Designing a minibinder for a putative 3-methyladenine DNA glycosylase

A tyrosine on a loop is the landmark of this site on our target, a putative 3-methyladenine DNA glycosylase. The starting design, a minibinder of 63 residues, meets that tyrosine with both of its helices.

Target sequence: MSSLTPEFFQSDPVDCARDLIGCHLGWGDCSGRIVETEAYHAIGDEACHTFMRPSTRQFVDEHKAGDAYVYLNYGVHWLFNIVVKGPEGDGFVLLRALEPVQGIKAMRQRRGNFPDKLLMAGPGRLTQAMGIGGEHHGRSFLECGLGQLEAGSASAVVSGPRIGISKATELNWRFGDSGSNCLSRKFPSVS

Starting binder: MDEGEVKSHILQIIFNLEQEFGDLDVLVKSGADSGEFIEQTVRFITRLSILLLEFTKELAAMQ

Computed backbone of the complex, before any changes:
Amino acid sequence: MSSLTPEFFQSDPVDCARDLIGCHLGWGDCSGRIVETEAYHAIGDEACHTFMRPSTRQFVDEHKAGDAYVYLNYGVHWLFNIVVKGPEGDGFVLLRALEPVQGIKAMRQRRGNFPDKLLMAGPGRLTQAMGIGGEHHGRSFLECGLGQLEAGSASAVVSGPRIGISKATELNWRFGDSGSNCLSRKFPSVS
Amino acid sequence: MDEGEVKSHILQIIFNLEQEFGDLDVLVKSGADSGEFIEQTVRFITRLSILLLEFTKELAAMQ
Repeated sequence: MSSLTPEFFQSDPVDCARDLIGCHLGWGDCSGRIVETEAYHAIGDEACHTFMRPSTRQFVDEHKAGDAYVYLNYGVHWLFNIVVKGPEGDGFVLLRALEPVQGIKAMRQRRGNFPDKLLMAGPGRLTQAMGIGGEHHGRSFLECGLGQLEAGSASAVVSGPRIGISKATELNWRFGDSGSNCLSRKFPSVS
Repeated sequence: MDEGEVKSHILQIIFNLEQEFGDLDVLVKSGADSGEFIEQTVRFITRLSILLLEFTKELAAMQ
């Protein structure tokens, strides 16, 4: 498997989110296969504007492709986003779910004694399991050795509307491996 | 804040609640009767309480 570099995140946010499905994230002694992502454009995306904090635009301007954007969602969940500097504009990819690969014992120590399929089946679950939090915000994690991304693929990538939005619902910017039992929420049936 | 933004916040809160209740449901149904089980249950109830409080704050700020 080849390692992904920050250059991977210089494509469009939508392409990055889709192409991450099947890739592996390493973080400390843990690793997982990415099975669910969402794309956000920083400008002109009504769903992004709904949840954008006042400092988010400045953060994106001050940071580079591949930097971590980690924030505390509703006081309870750290959400792990990756900054994208695309040719048509900047944005984010949100990691929403992973399949556990390595470090499952450590994940259970952080989350509790859950079945493997539940450990990282959600954006808050995965950050709990991997030990990702506020101290990682703004880090160039691929360059400083904090994390690693290895190229991979999935044969059944599907798309649908993003979770938790009421605007721009026609945009299918949530991506997933439909064969995974670790999704945070099933995709609408293709039927 | 417009109606669409309010609906989006509500949908996100609902998703977070589903995830927290899903975890709690698994813990209860697994039947582990130990200090860890009680500690994990208290932790999840605490997180649910925080989530509901933040939801109330969001609604109050919207009128």

The tyrosine is target Y74. The binder's first helix runs past it, from the target loop carrying G164 and S166 to a patch around target R125 and F114, while the second helix covers target Y74, G75 and V76. Every structure and binding outcome here comes from computational prediction, and none has been measured.

The first candidate changes Q to E at position 19, in the first helix, and L to V at position 51, in the second. Introduced into this binder, the pair is a predicted setback for binding. The glutamate stays against target R125 but lacks the glutamine's side-chain hydrogen bonds to that arginine and to the backbone of target A121. The shorter valine keeps target V76 and loses Y74. Either loss could be responsible, and we keep neither mutation.

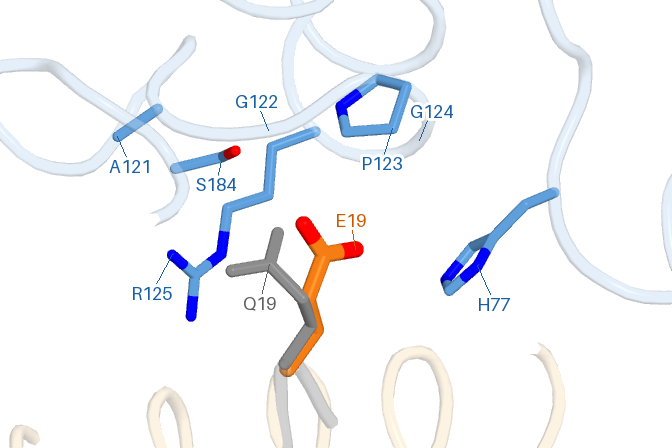
Q to E at position 19, with the old side chain in gray, the new one in orange and target residues, including A121 and R125, in blue. Throughout, dashed lines are the polar contacts of just the one model drawn; the text counts only contacts that most of the models share.

Next come E to D at position 5, early in the first helix, and R to V at position 47, in the second. After these mutations, the binder is expected to hold the target about as tightly as the starting design does. Aspartate only grazes target T50, where the longer glutamate rested, and valine takes over the arginine's contact with target V76. The starting design stays.

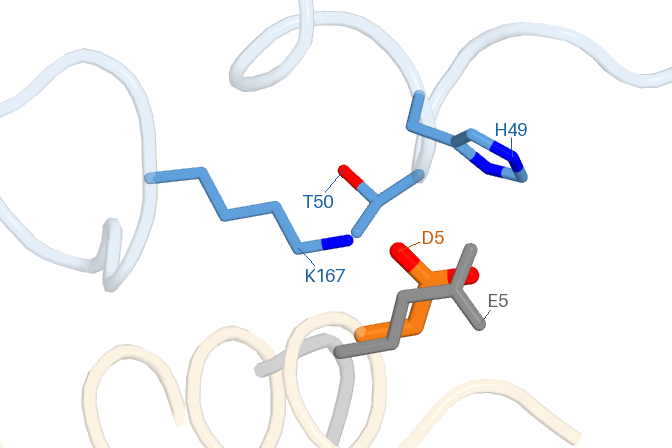
E to D at position 5, beside target H49, T50 and K167.

Now take S to T at position 8 and R to N at position 43, one in each helix. This variant's computed affinity is maintained. Threonine, which also has a hydroxyl, preserves the hydrogen bonds to target S166, though the contact with target F51 goes. The arginine only brushed target R110, R111 and G112, so little seems to be lost when asparagine makes no lasting contact. We set the pair aside.

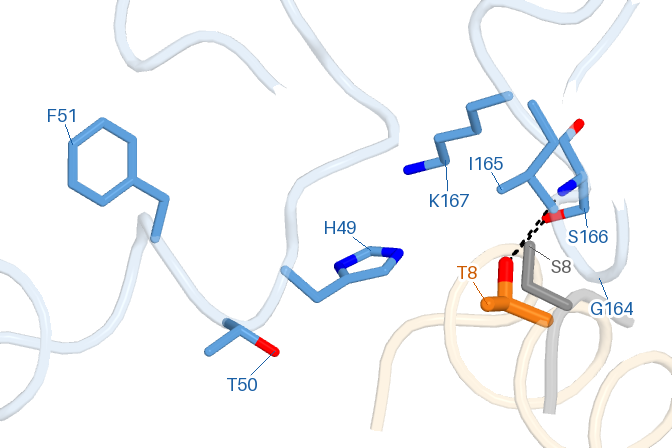
S to T at position 8, near target F51 and S166.

Consider G to D at position 22, in the first helix. Against the best design so far, it is predicted to leave binding unchanged. Glycine hardly reaches target R125, whereas aspartate forms a salt bridge with it. However, binder Q19 loses a hydrogen bond to the same arginine, so one interaction may simply replace another. The glycine stays.

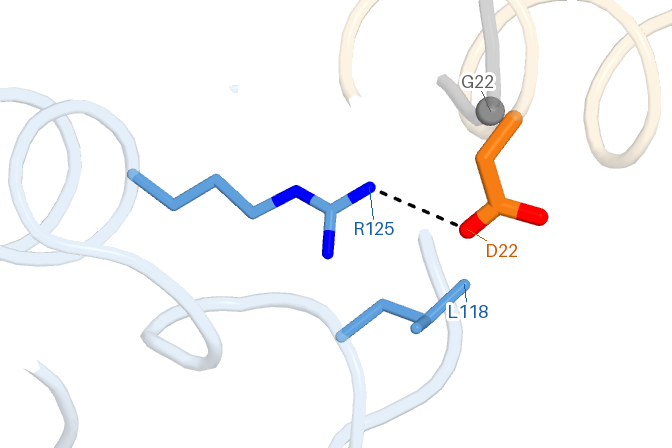
G to D at position 22, with target L118 and R125.

Another candidate combines F to M at position 15, in the first helix, with R to M at position 43. Once they are introduced, the design becomes a much weaker binder in the prediction. The phenylalanine ring lies against target P123, I163 and S184, and methionine retains only I163. Binder Q19 also loses its hydrogen bonds to target A121 and R125. Position 43 gives up only a marginal contact, as it did harmlessly with asparagine, so the missing ring is the likelier cause, although it is not tested alone. Both mutations are dropped.

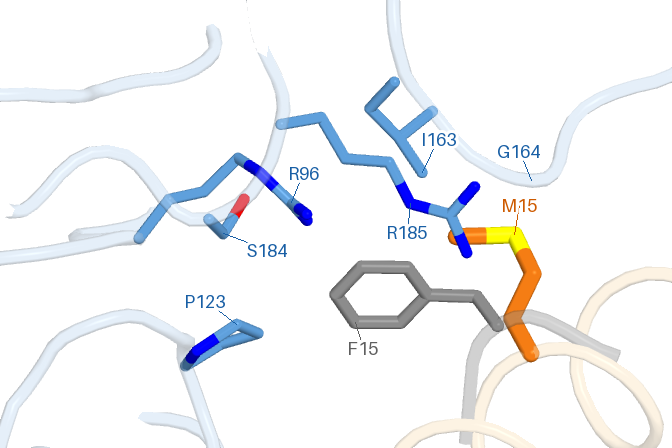
F to M at position 15, among target P123, I163 and S184.

We turn to E to Q at position 18, in the first helix, and T to I at position 46, in the second. Relative to the best design so far, the modelled variant probably binds better. A salt bridge to target R185 becomes a hydrogen bond, and neither residue at position 46 touches the target consistently. Elsewhere, the backbone of binder H9 gains a hydrogen bond to target Y74, and binder E36 gains one to the backbone of target N113. The helices may settle more favorably, but the local contacts do not explain the gain or assign it to one mutation. We carry both forward.

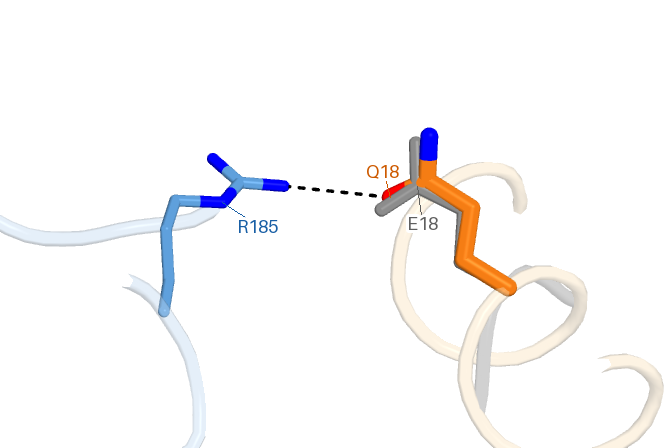
E to Q at position 18, next to target R185.

On this new background comes V to W at position 26, in the first helix. The mutation is a neutral change for predicted binding. Valine here touches target P115 and L118, and the large indole adds F114, while binder N16 and E20 stop resting against target H77. Extra bulk apparently buys nothing overall, and valine remains.

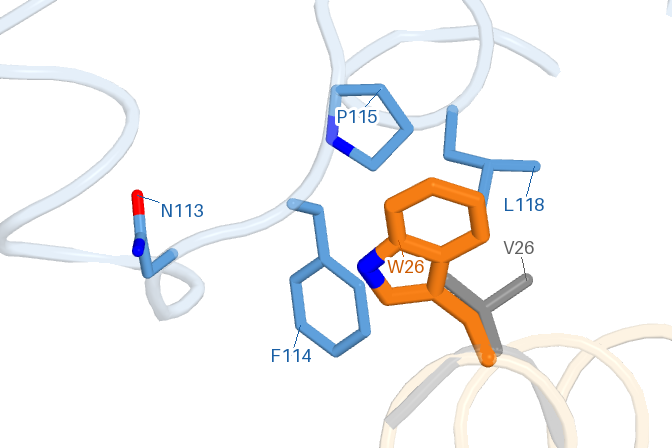
V to W at position 26, alongside target F114, P115 and L118.

The next mutation is G to Q at position 22. After it, the binder is expected to hold on more loosely than the best design so far. Glutamine makes a hydrogen bond to target R125 that glycine lacks, but binder N16 loses its hydrogen bonds to target N73 and H77, and binder S8 switches from target G164 to S166. Perhaps a neutral hydrogen bond compensates for disturbances elsewhere less well than aspartate's salt bridge does. We keep glycine.

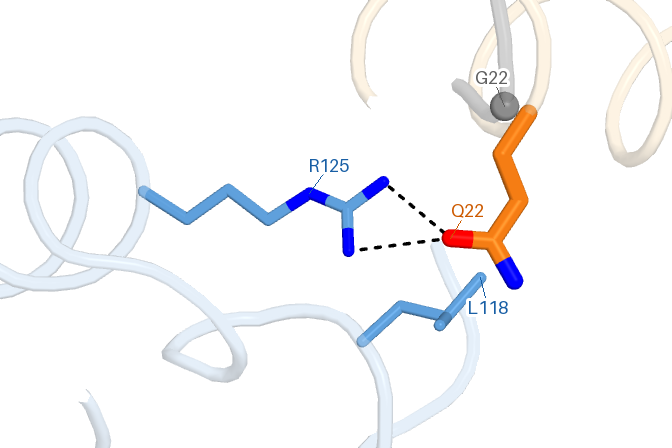
G to Q at position 22, near target L118 and R125.

Now pair I to W at position 13, in the first helix, with I to E at position 50, in the second. The variant's computed affinity decreases sharply. Binder I13 sits against target Y74, and binder I50 against target G75 and V76, whereas their replacements scarcely reach Y74 and V76 respectively. Tryptophan may be too bulky to fit, and glutamate is a poor partner for a nonpolar surface. We cannot separate the two effects, and we discard both mutations.

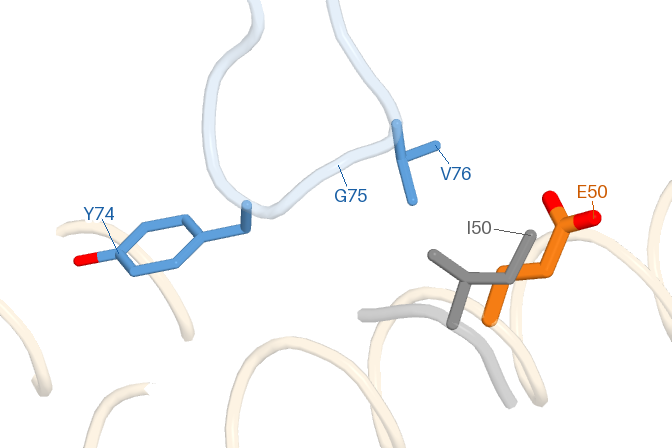
I to E at position 50, with target Y74, G75 and V76.

Position 5 returns with E to N. Against the best design so far, this is predicted to leave a poorer binder. The glutamate rests on target H49 in this background, while asparagine only skims target H49 and S166, and binder N16 and E20 lose contacts with target H77. Aspartate is similarly short and was tolerated in an earlier pair, so negative charge may matter more here than reach. Glutamate stays.

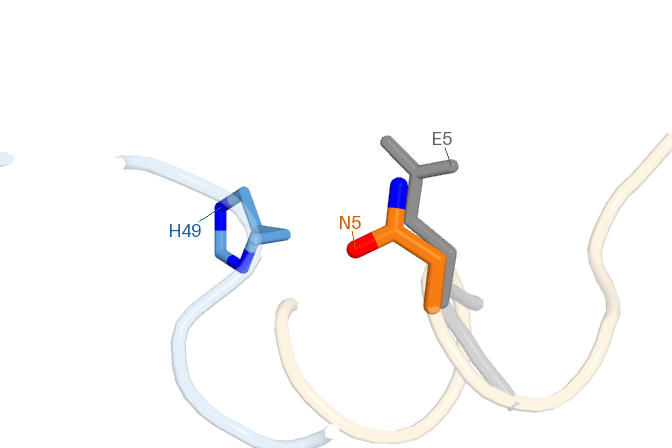
E to N at position 5, beside target H49.

Take I to V at position 13 together with R to D at position 47. With both in place, the design becomes a far weaker binder by prediction. The new side chains still touch target Y74 and V76 respectively, so their own contacts explain little, though binder Q12 comes off target Y74 and binder E5 off target H49. Since valine was tolerated at position 47, the trouble may be a carboxylate beside nonpolar V76, a smaller side chain at position 13, or both. Neither is kept.

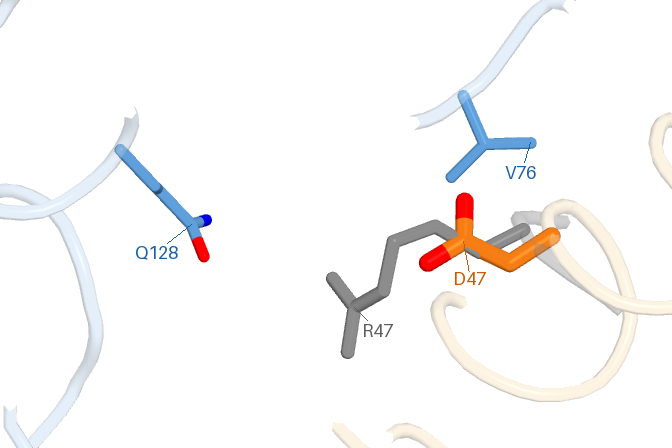
R to D at position 47, with target V76 and Q128.

The following candidate has F to R at position 44, in the second helix. Relative to the best design so far, it probably binds better, according to the prediction. The phenylalanine has no consistent target contact in this background, while arginine lies against target V76 and H77. The binder also shifts on the target, with its S8 now hydrogen bonding to target S166 and its H9 meeting target T50. Arginine's long, flexible chain can supply packing as well as charge, and the gain may reflect both that contact and the new placement. This mutation is carried forward.

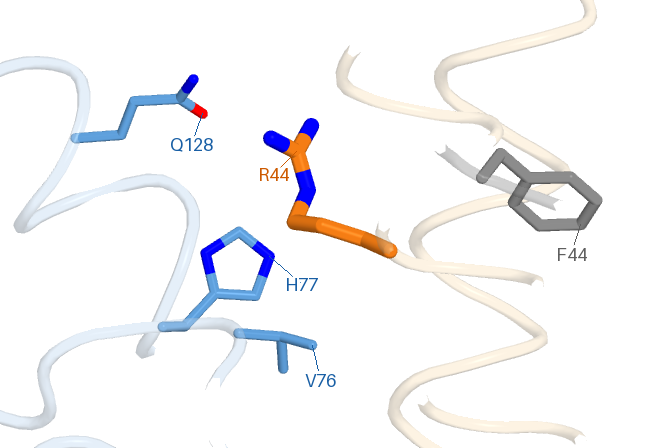
F to R at position 44, with the old binder laid onto the new pose, near target V76, H77 and Q128.

From there we examine L to N at position 11, in the first helix. Introduced into this binder, it is computed to be neutral for binding. Asparagine keeps leucine's contact with target G164 and adds a hydrogen bond to its backbone. The cost of stripping water from the amide may cancel that benefit. Leucine is retained.

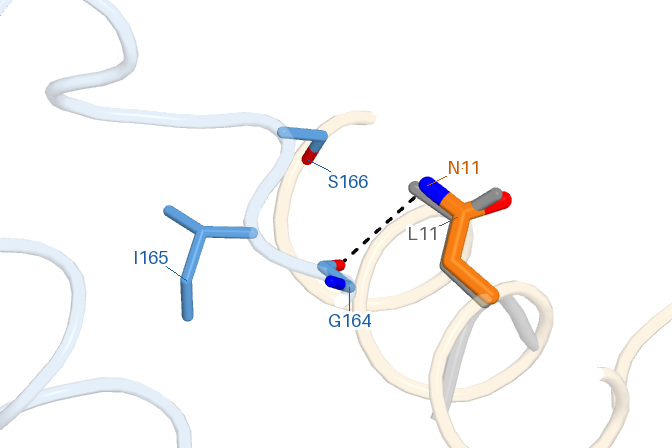
L to N at position 11, by target G164, I165 and S166.

Consider also S to A at position 8 with L to F at position 11. After these mutations, the binder is expected to grip about as tightly as the best design so far. Alanine still touches target I165 but cannot make serine's hydrogen bonds to target S166, while phenylalanine covers both target G164 and S166. The added packing may offset the lost bonds, or those bonds may contribute little. The pair is not adopted.

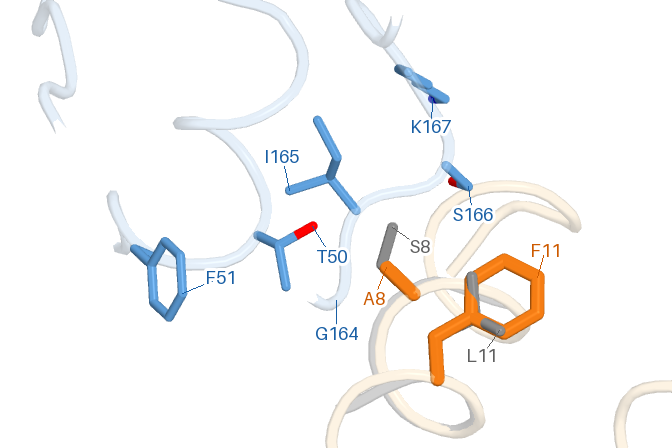
S to A at position 8 and L to F at position 11, near target G164, I165 and S166.

In the binder's opening loop, we have D to T at position 2. The variant's predicted affinity is maintained. Aspartate's salt bridge to target K167 disappears, and threonine finds no stable partner. A charge pair so near the chain end is plausibly too mobile to contribute much. Aspartate stays.

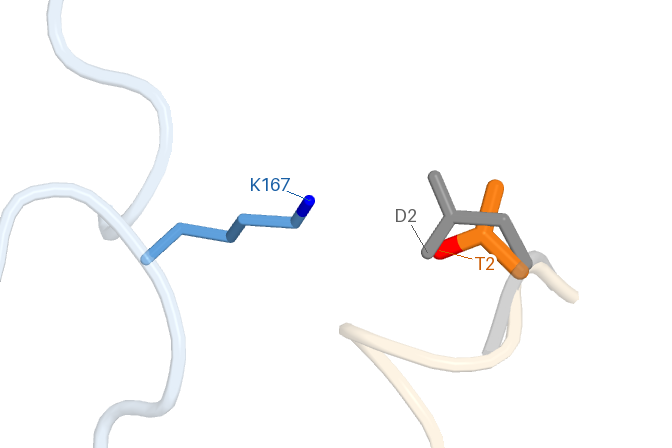
D to T at position 2, with target K167.

The best design overall carries E to Q at position 18, F to R at position 44 and T to I at position 46. It is predicted to bind far better than the starting design, and its interface is modelled with confidence.

Final binder: MDEGEVKSHILQIIFNLQQEFGDLDVLVKSGADSGEFIEQTVRRIIRLSILLLEFTKELAAMQ

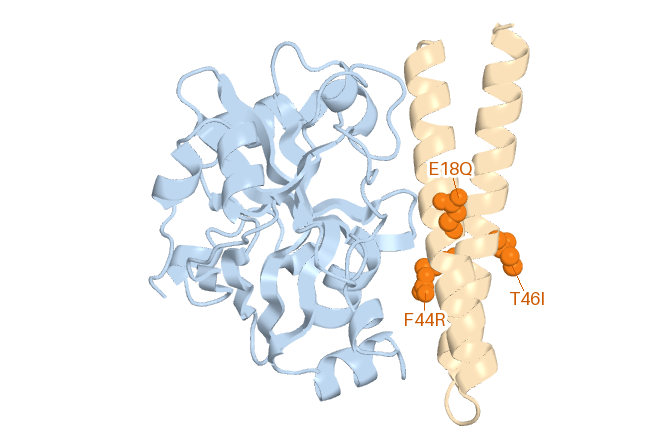
The whole final complex, with the target in pale blue, the binder in pale orange and the side chains that differ from the start as orange spheres.

What, then, does this target want? In the first helix, the predictions favor an aromatic ring at position 15 against target P123, I163 and S184, isoleucine at position 13 against target Y74, and glutamine at position 19 by target A121 and R125, though each preference is inferred from paired mutations. Binder H9 and Q12 also flank Y74, and binder D23 pairs with target R111 and R125, but these positions are untested. In the second helix, the predictions favor arginine at position 44 against target V76 and H77, with binder R47, L48 and L51 covering the surface around Y74. Glutamine at position 18 and isoleucine at position 46 are favored as a pair, and position 5 seems to prefer an acid.

Binder positions 2, 8, 11 and 26 accept the replacements tried without predicted gain. The predictions argue against glutamine at position 22, against giving up the ring at position 15, and against resizing position 13 while placing an acid at position 47 or 50, next to target V76.